The binder covers a patch of phosphoribosyl-AMP cyclohydrolase made largely of loops and strand edges, where charged side chains mingle with serines and aromatic rings, together with a stretch near the target's C-terminus. All structures and binding effects here are computed rather than measured.

Target sequence: MLPLKFHEGGLIPVIVQDQKTREVLMMAYANEEAVRLTESTGSAHYYSRSRKKIWKKGEESGHFQKVGRILVDCDEDCLIYEVEQTGAACHTGYRTCFYRTLDGVTIGEKIFDPEKVYGKTGH

Starting binder, a helical miniprotein of 77 residues: GLSFREMVEDVLEKAANGEYTLEQTMEGMEKLLLEHRELAELMFKVEDEYKEKYKGNSFFLYAMEAVYMHLDKVVDQ

Modelled complex:
């Protein structure tokens, strides 16, 4: 493993990219343990700054991210997880969290609507 | 009024029983976190208790992942 340069708090930013479409899906943070778990399991793990713990994307939702390659930037302080994304990366139901332009124009479509899929109540 | 724990439980129960939509759940938890940032650890502990309590409720589990992602970005502010 290349010597990664973690930022203050032991975190490194992770850009998540669809391995087939090359679309940027989301951004999150990982600590060293989260990166090692991602590498060893092949499933994307991140570190929640607010909750101070590692989380596995999709464990609750089923929208897992199977990681193919982990790319490291030239300064070794940023990562790309190249993923096979099950379902929607974004909790809003869009495949990507980057579905709006800065001036507010929506440029994507929902591919998963939790209220329709689970009904309004989720029962 | 309600204690902070009870306010968190109220939002989570309404999510689990279908009274709240996904957006209402996220907004309710966001408001509580922003107004009571010093109690964030307790809030997240209650979330974990509720994920176990309602582990058979697919909407609730989806909502908890959504809250997880949403609140992490808010804390960065």
């Amino acid at each position: 493993m290349l010597p990664l340069k973690f930022h203050e708090g032991g975190l490194i930013p992770v850009i998540v990219q669809d391995q087939k479409t090359r679309e940027v899906l989301m951004m999150a943070y990982a600590n060293e343990e989260a990166v090692r778990l991602t590498e060893s399991t092949g499933s994307a793990h991140y570190y929640s700054r607010s909750r101070k713990k590692i989380w596995k994307k999709g464990e609750e939702s089923g929208h897992f991210q199977k990681v193919g390659r982990i790319l490291v930037d030239c300064d070794e302080d940023c990562l790309i997880y190249e993923v096979e994304q099950t379902g929607a990366a974004c909790h809003t139901g869009y495949r990507t969290c980057f579905y709006r332009t800065l001036d507010g124009v929506t440029i994507g479509e929902k591919i998963f609507d939790p209220e329709k899929v689970y009904g309004k109540t989720g029962h | 009024g309600l204690s902070f724990r009870e306010m968190v439980e109220d939002v989570l129960e309404k999510a689990a029983n279908g009274e709240y939509t996904l957006e209402q759940t996220m907004e309710g938890m966001e408001k509580l976190l922003l107004e009571h940032r010093e109690l964030a650890e307790l809030m997240f502990k209650v979330e974990d208790e509720y994920k176990e309590k309602y582990k058979g409720n697919s909407f609730f589990l989806y909502a908890m992942e959504a809250v997880y992602m949403h609140l992490d970005k808010v804390v960065d502010q």

Each mutant is compared with the parent, the best design so far.

Problem: The binder's loop residue Gly18 only grazes target Lys120 and Thr121. Should G18R bind better or worse than the start?

Solution: Better, by prediction, and it becomes the parent. Arg18 forms a salt bridge with target Glu115, hydrogen-bonds to the backbone of Glu115, Tyr118 and Gly119, and rests against Lys120. Its long, positive side chain probably reaches partners that glycine cannot.

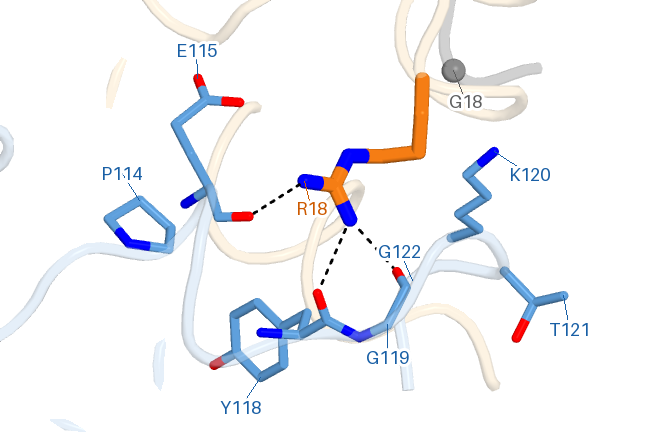
G18R, with the old residue gray, the new one orange and target residues blue, including Glu115, Tyr118, Gly119 and Lys120. These views use one predicted model apiece and draw its polar contacts as dashes; the text counts only contacts that most of the models share.

Problem: Tyr68, in binder helix 4, lies against target Arg51 and Trp55. Does Y68L strengthen predicted binding?

Solution: No, it weakens greatly. The mutant cannot be placed reliably on the target, so contacts do not explain the loss.

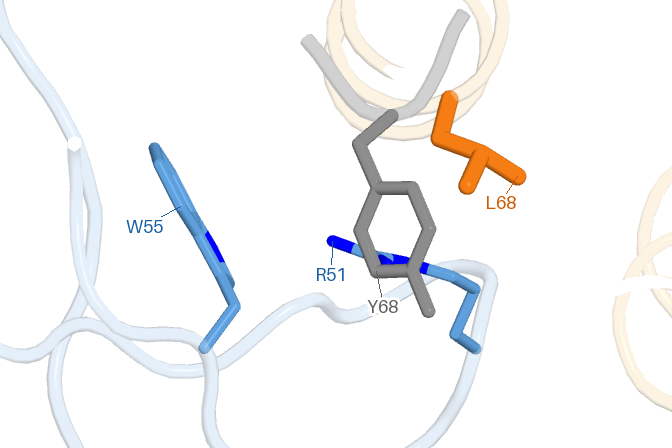
Y68L beside target Arg51 and Trp55.

Problem: Glu65, in binder helix 4, pairs with target Lys57 and hydrogen-bonds to the backbone of Gly58, Glu60 and Ser61. Does E65Q favour or disfavour binding?

Solution: It disfavours predicted binding. Gln65 merely brushes that loop, and binder Tyr68 and Met69 lose some packing. A charged carboxylate probably holds the lysine and backbone NH groups better than a neutral amide does.

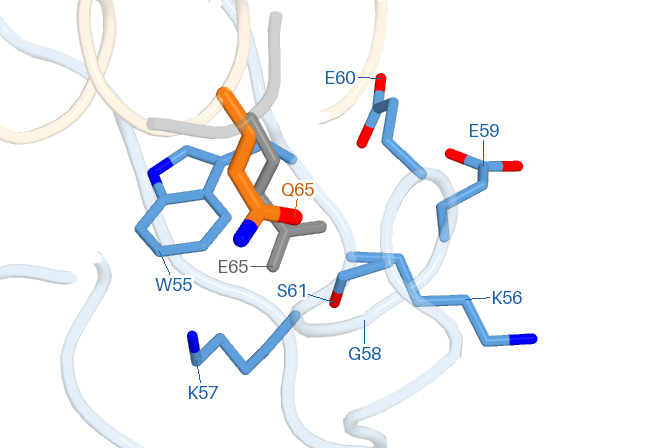
E65Q beside target residues Trp55 through Ser61.

Problem: The binder's loop residue Thr21 leans on target Glu115. Is T21S better or worse?

Solution: Neither; predicted binding is about the same, and the parent stays. Ser21 hardly reaches Glu115, suggesting that threonine's methyl group contributes little.

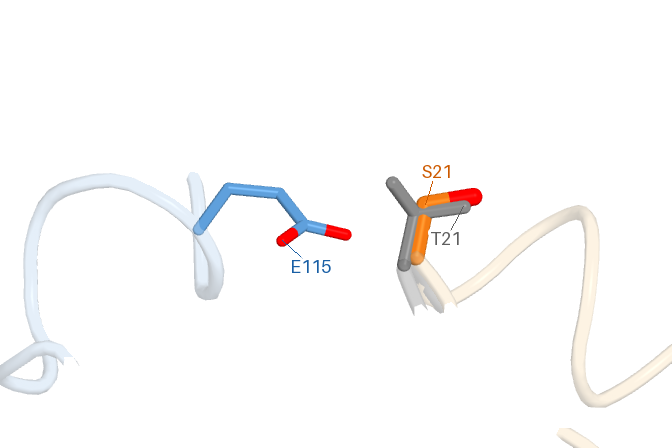
T21S beside target Glu115.

Problem: Phe59, in binder helix 4, nestles among target Pro114, Glu115, Tyr118 and Gly122. Does F59L bring stronger binding?

Solution: No, modelled binding falls steeply, leaving no dependable pose. This surface may need a broad aromatic ring that leucine cannot replace.

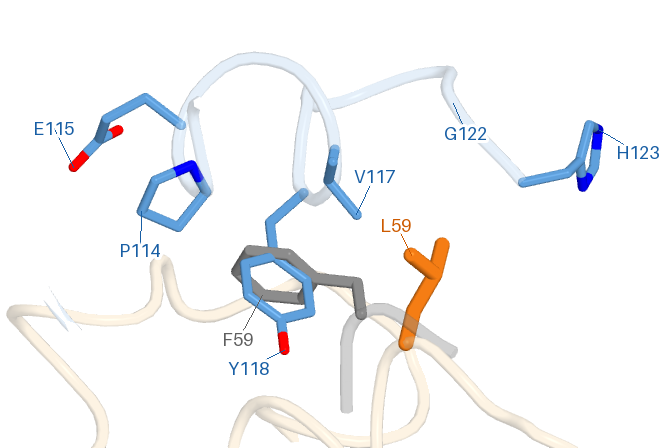
F59L beside target Pro114, Glu115, Tyr118 and Gly122.

Problem: The binder's loop residue Asn57 touches target Gly122. Does N57Y help or hinder?

Solution: It severely hinders predicted binding. The mutant's placement is uncertain, but tyrosine may distort a loop that brings the two backbones together.

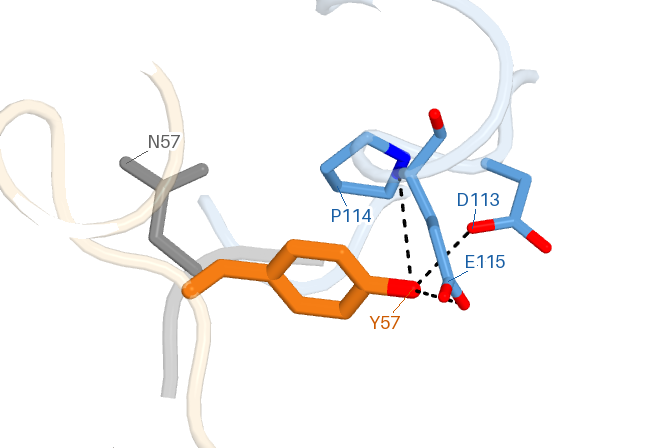
N57Y near target Asp113, Pro114 and Glu115, with the parent laid onto the new pose.

Problem: Asp72, in binder helix 4, hydrogen-bonds to the backbone of target Arg49 and Ser50 and forms a salt bridge with Arg49. Should D72Q bind better or worse?

Solution: Worse; computed binding drops. Gln72 trades those interactions for packing and a hydrogen bond with target Ser48. The short, charged aspartate probably fits this loop's backbone better.

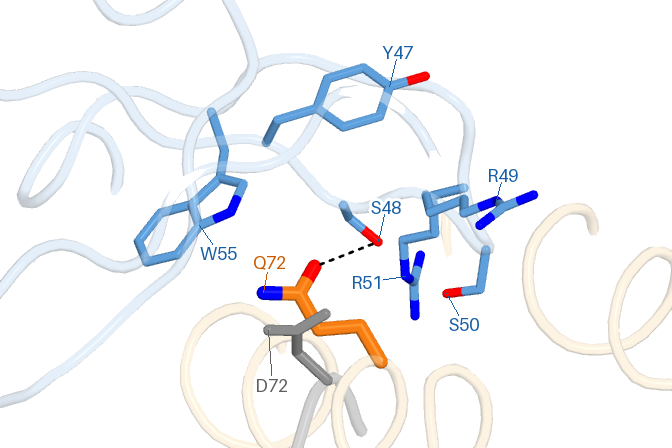
D72Q beside target Ser48, Arg49 and Ser50.

Problem: In binder helix 4, Val67 skims target Arg51, while Leu71 skims Ser50 and Arg51. Does V67E/L71R tighten binding?

Solution: No, predicted binding is far weaker, with no trustworthy pose. Such light contacts explain little; replacing two hydrophobic residues with charges may disturb the binder's own packing.

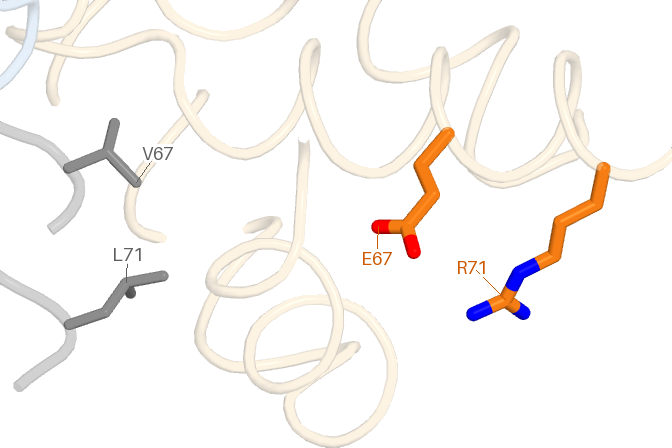
V67E/L71R, with the parent laid onto the new pose and no target residue close enough to draw.

Problem: In binder helix 4, Ser58 and Phe59 both touch target Tyr118 and make backbone hydrogen bonds with Gly122. Does S58F/F59L favour or disfavour binding?

Solution: It strongly disfavours modelled binding, and no clear pose emerges. F59L is already very damaging alone, and a ring next door apparently cannot compensate.

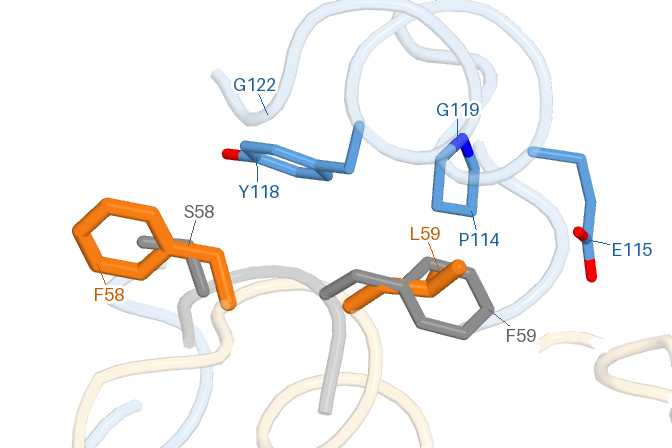
S58F/F59L beside target Pro114, Glu115, Tyr118 and Gly122.

Problem: Leu61, in binder helix 4, rests on target Glu60. Is L61D better or worse?

Solution: Much worse, by prediction. There is no reliable complex to inspect, but aspartate plausibly repels Glu60 while offering less surface for packing.

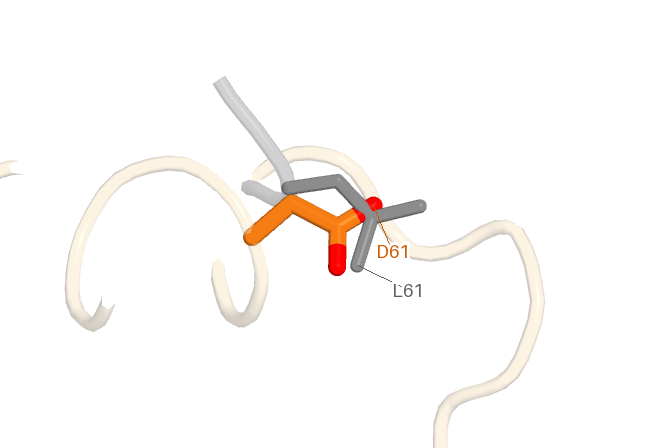
L61D, with the parent overlaid on the new pose and no target residue in drawing range.

Problem: Binder Arg18 pairs with target Glu115, and binder Asp72 with target Arg49; both also hydrogen-bond to target backbone. Does R18K/D72R strengthen binding?

Solution: No, computed binding drops sharply and the pose is uncertain. Lysine offers fewer hydrogen bonds, and Arg72 may repel Arg49, but their effects cannot be separated.

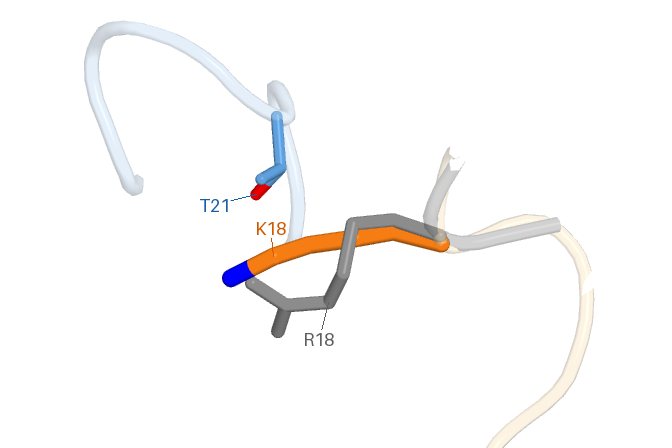
R18K near the target's Thr21, with the parent laid onto the new pose.

Problem: Glu47, in binder helix 3, forms a salt bridge with target Arg51. Does E47Q help or hinder?

Solution: Neither; predicted binding roughly matches that of the parent, which is kept. Gln47 makes no lasting target contact, so this salt bridge seems dispensable.

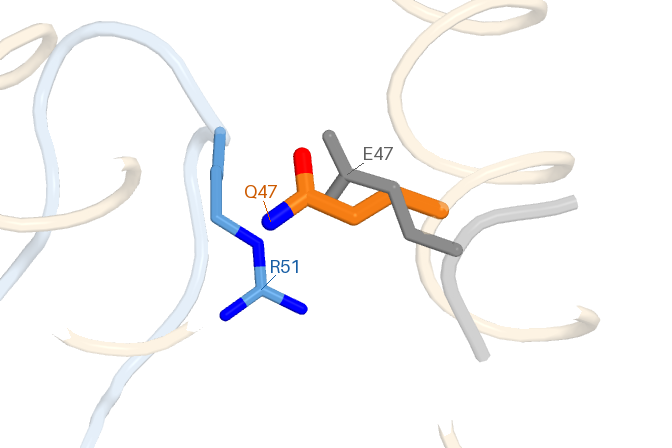
E47Q beside target Arg51.

Problem: Binder Glu65 grips the target loop from Lys57 to Ser61, while binder Tyr68 meets target Arg51 and Trp55. Should E65Y/Y68E bind better or worse?

Solution: Far worse, by prediction, with no credible placement. Losing the loop-binding carboxylate could be responsible, as could putting a charge against Trp55.

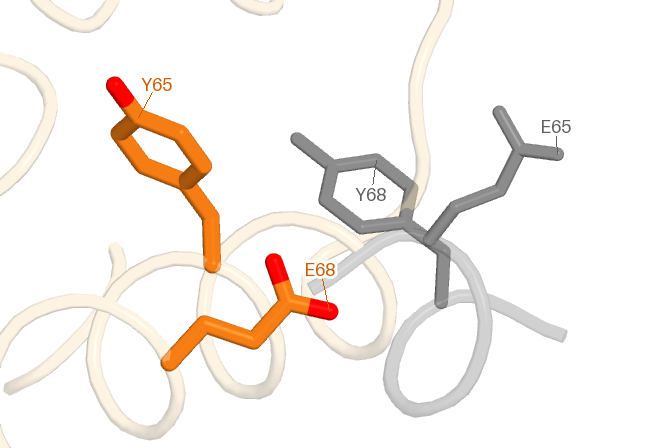
E65Y/Y68E, with the parent overlaid on the new pose and no target residue near enough to show.

Problem: Binder Glu65 and Asp72 pair with target Lys57 and Arg49, respectively. Does E65K/D72N bring stronger binding?

Solution: No, expected binding is much weaker, and the complex is poorly defined. Both carboxylates are gone and Lys65 may repel Lys57, though neither mutation is tested alone.

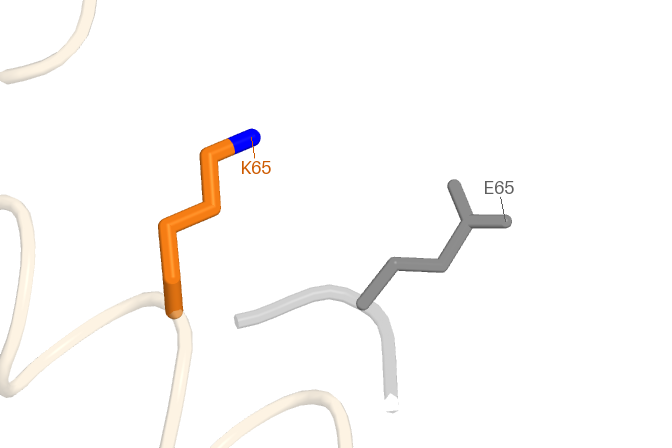
E65K, with the parent laid onto the new pose and no target residue in drawing range.

Problem: Binder Leu61 contacts target Glu60, and binder Tyr68 contacts target Arg51 and Trp55. Does L61K/Y68L favour or disfavour binding?

Solution: It greatly favours predicted binding, and both mutations enter the parent. Lys61 and Leu68 keep those same partners. Binder Glu65 gains a hydrogen bond to the backbone of target Glu59, while binder Lys51 loses its salt bridge to Glu60.

Since Y68L alone is very harmful, Lys61 makes the difference when Leu68 is present. A positive charge near Glu60 probably helps, consistent with the loss from L61D, although no salt bridge appears between them. Without L61K alone, we cannot tell whether Leu68 helps or is simply tolerated.

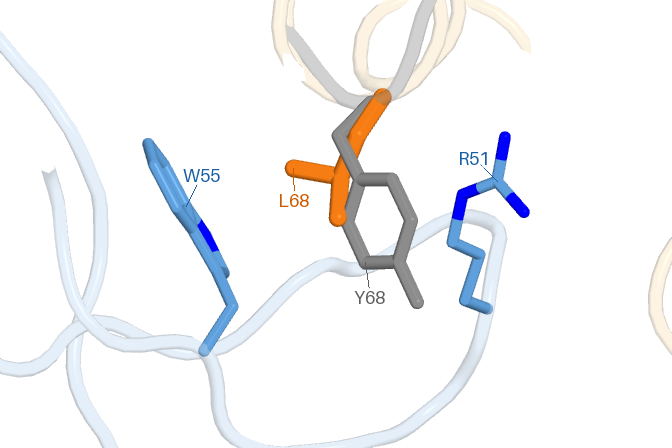
Y68L beside target Arg51 and Trp55.

Problem: Leu33, in binder helix 2, has no persistent target contact. Is L33F better or worse?

Solution: Better; modelled binding improves, and Phe33 is carried forward. The larger ring reaches target Ser50, probably extending the packed surface. Binder Asp72 also gains hydrogen bonds to target Ser48 and Ser50, while losing its salt bridge with Arg49.

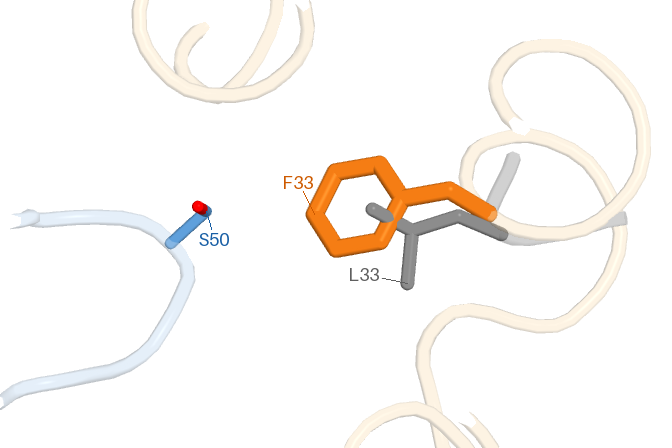
L33F beside target Ser50.

Problem: Binder Asn57 touches target Gly122, and binder Asp72 now hydrogen-bonds along target Ser48, Arg49 and Ser50. Does N57T/D72Q strengthen binding?

Solution: No, predicted binding falls a long way, without a dependable pose. D72Q alone hurts an earlier parent, and branched threonine may also strain the binder's loop, but its share is unknown.

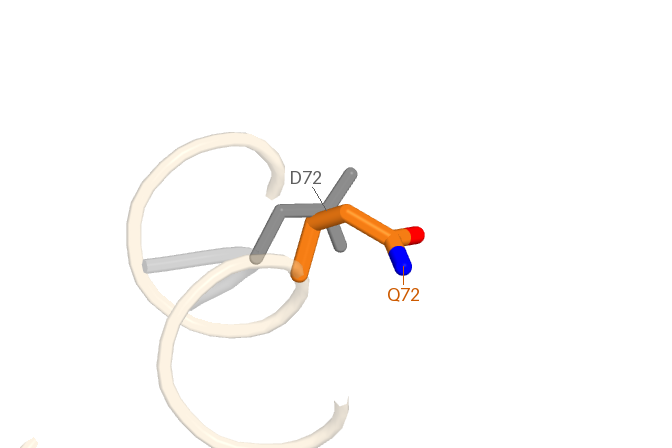
D72Q, with the parent overlaid on the new pose and no target residue close enough to draw.

The best design overall is G18R/L33F/L61K/Y68L, predicted to bind far better than the start, with a confidently modelled interface.

Final sequence: GLSFREMVEDVLEKAANREYTLEQTMEGMEKLFLEHRELAELMFKVEDEYKEKYKGNSFFKYAMEAVLMHLDKVVDQ

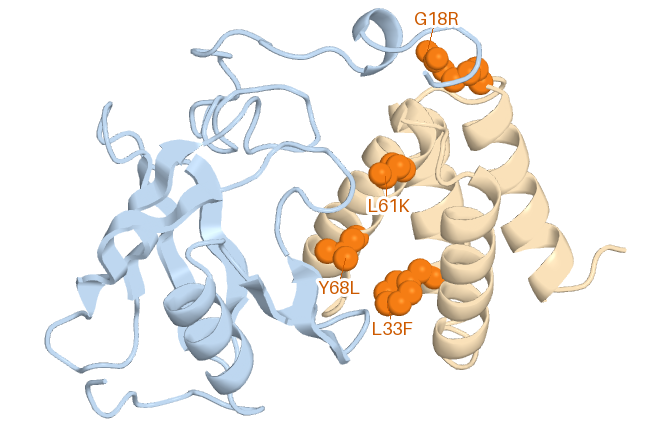
The final complex, with the target pale blue, the binder pale orange and the side chains of G18R/L33F/L61K/Y68L as orange spheres.

What does this target want? The predictions favour an interface carried by binder helix 4, with carboxylates at 65 and 72 to engage the backbone of target loops, and an aromatic ring at 59 against target Pro114 and Tyr118. They favour lysine at 61 beside target Glu60, together with leucine at 68 against Arg51 and Trp55. Binder Tyr62 and Met69 also pack extensively, though neither is varied. Away from that helix, arginine at 18 reaches target Glu115 and nearby backbone, and phenylalanine at 33 reaches target Ser50.

The binder appears to tolerate serine at 21 and glutamine at 47. The predictions argue against replacing either key carboxylate, or putting leucine at 59, aspartate at 61 or tyrosine at 57. They also disfavour charging 67 and 71 together, and introducing Leu68 while Leu61 remains.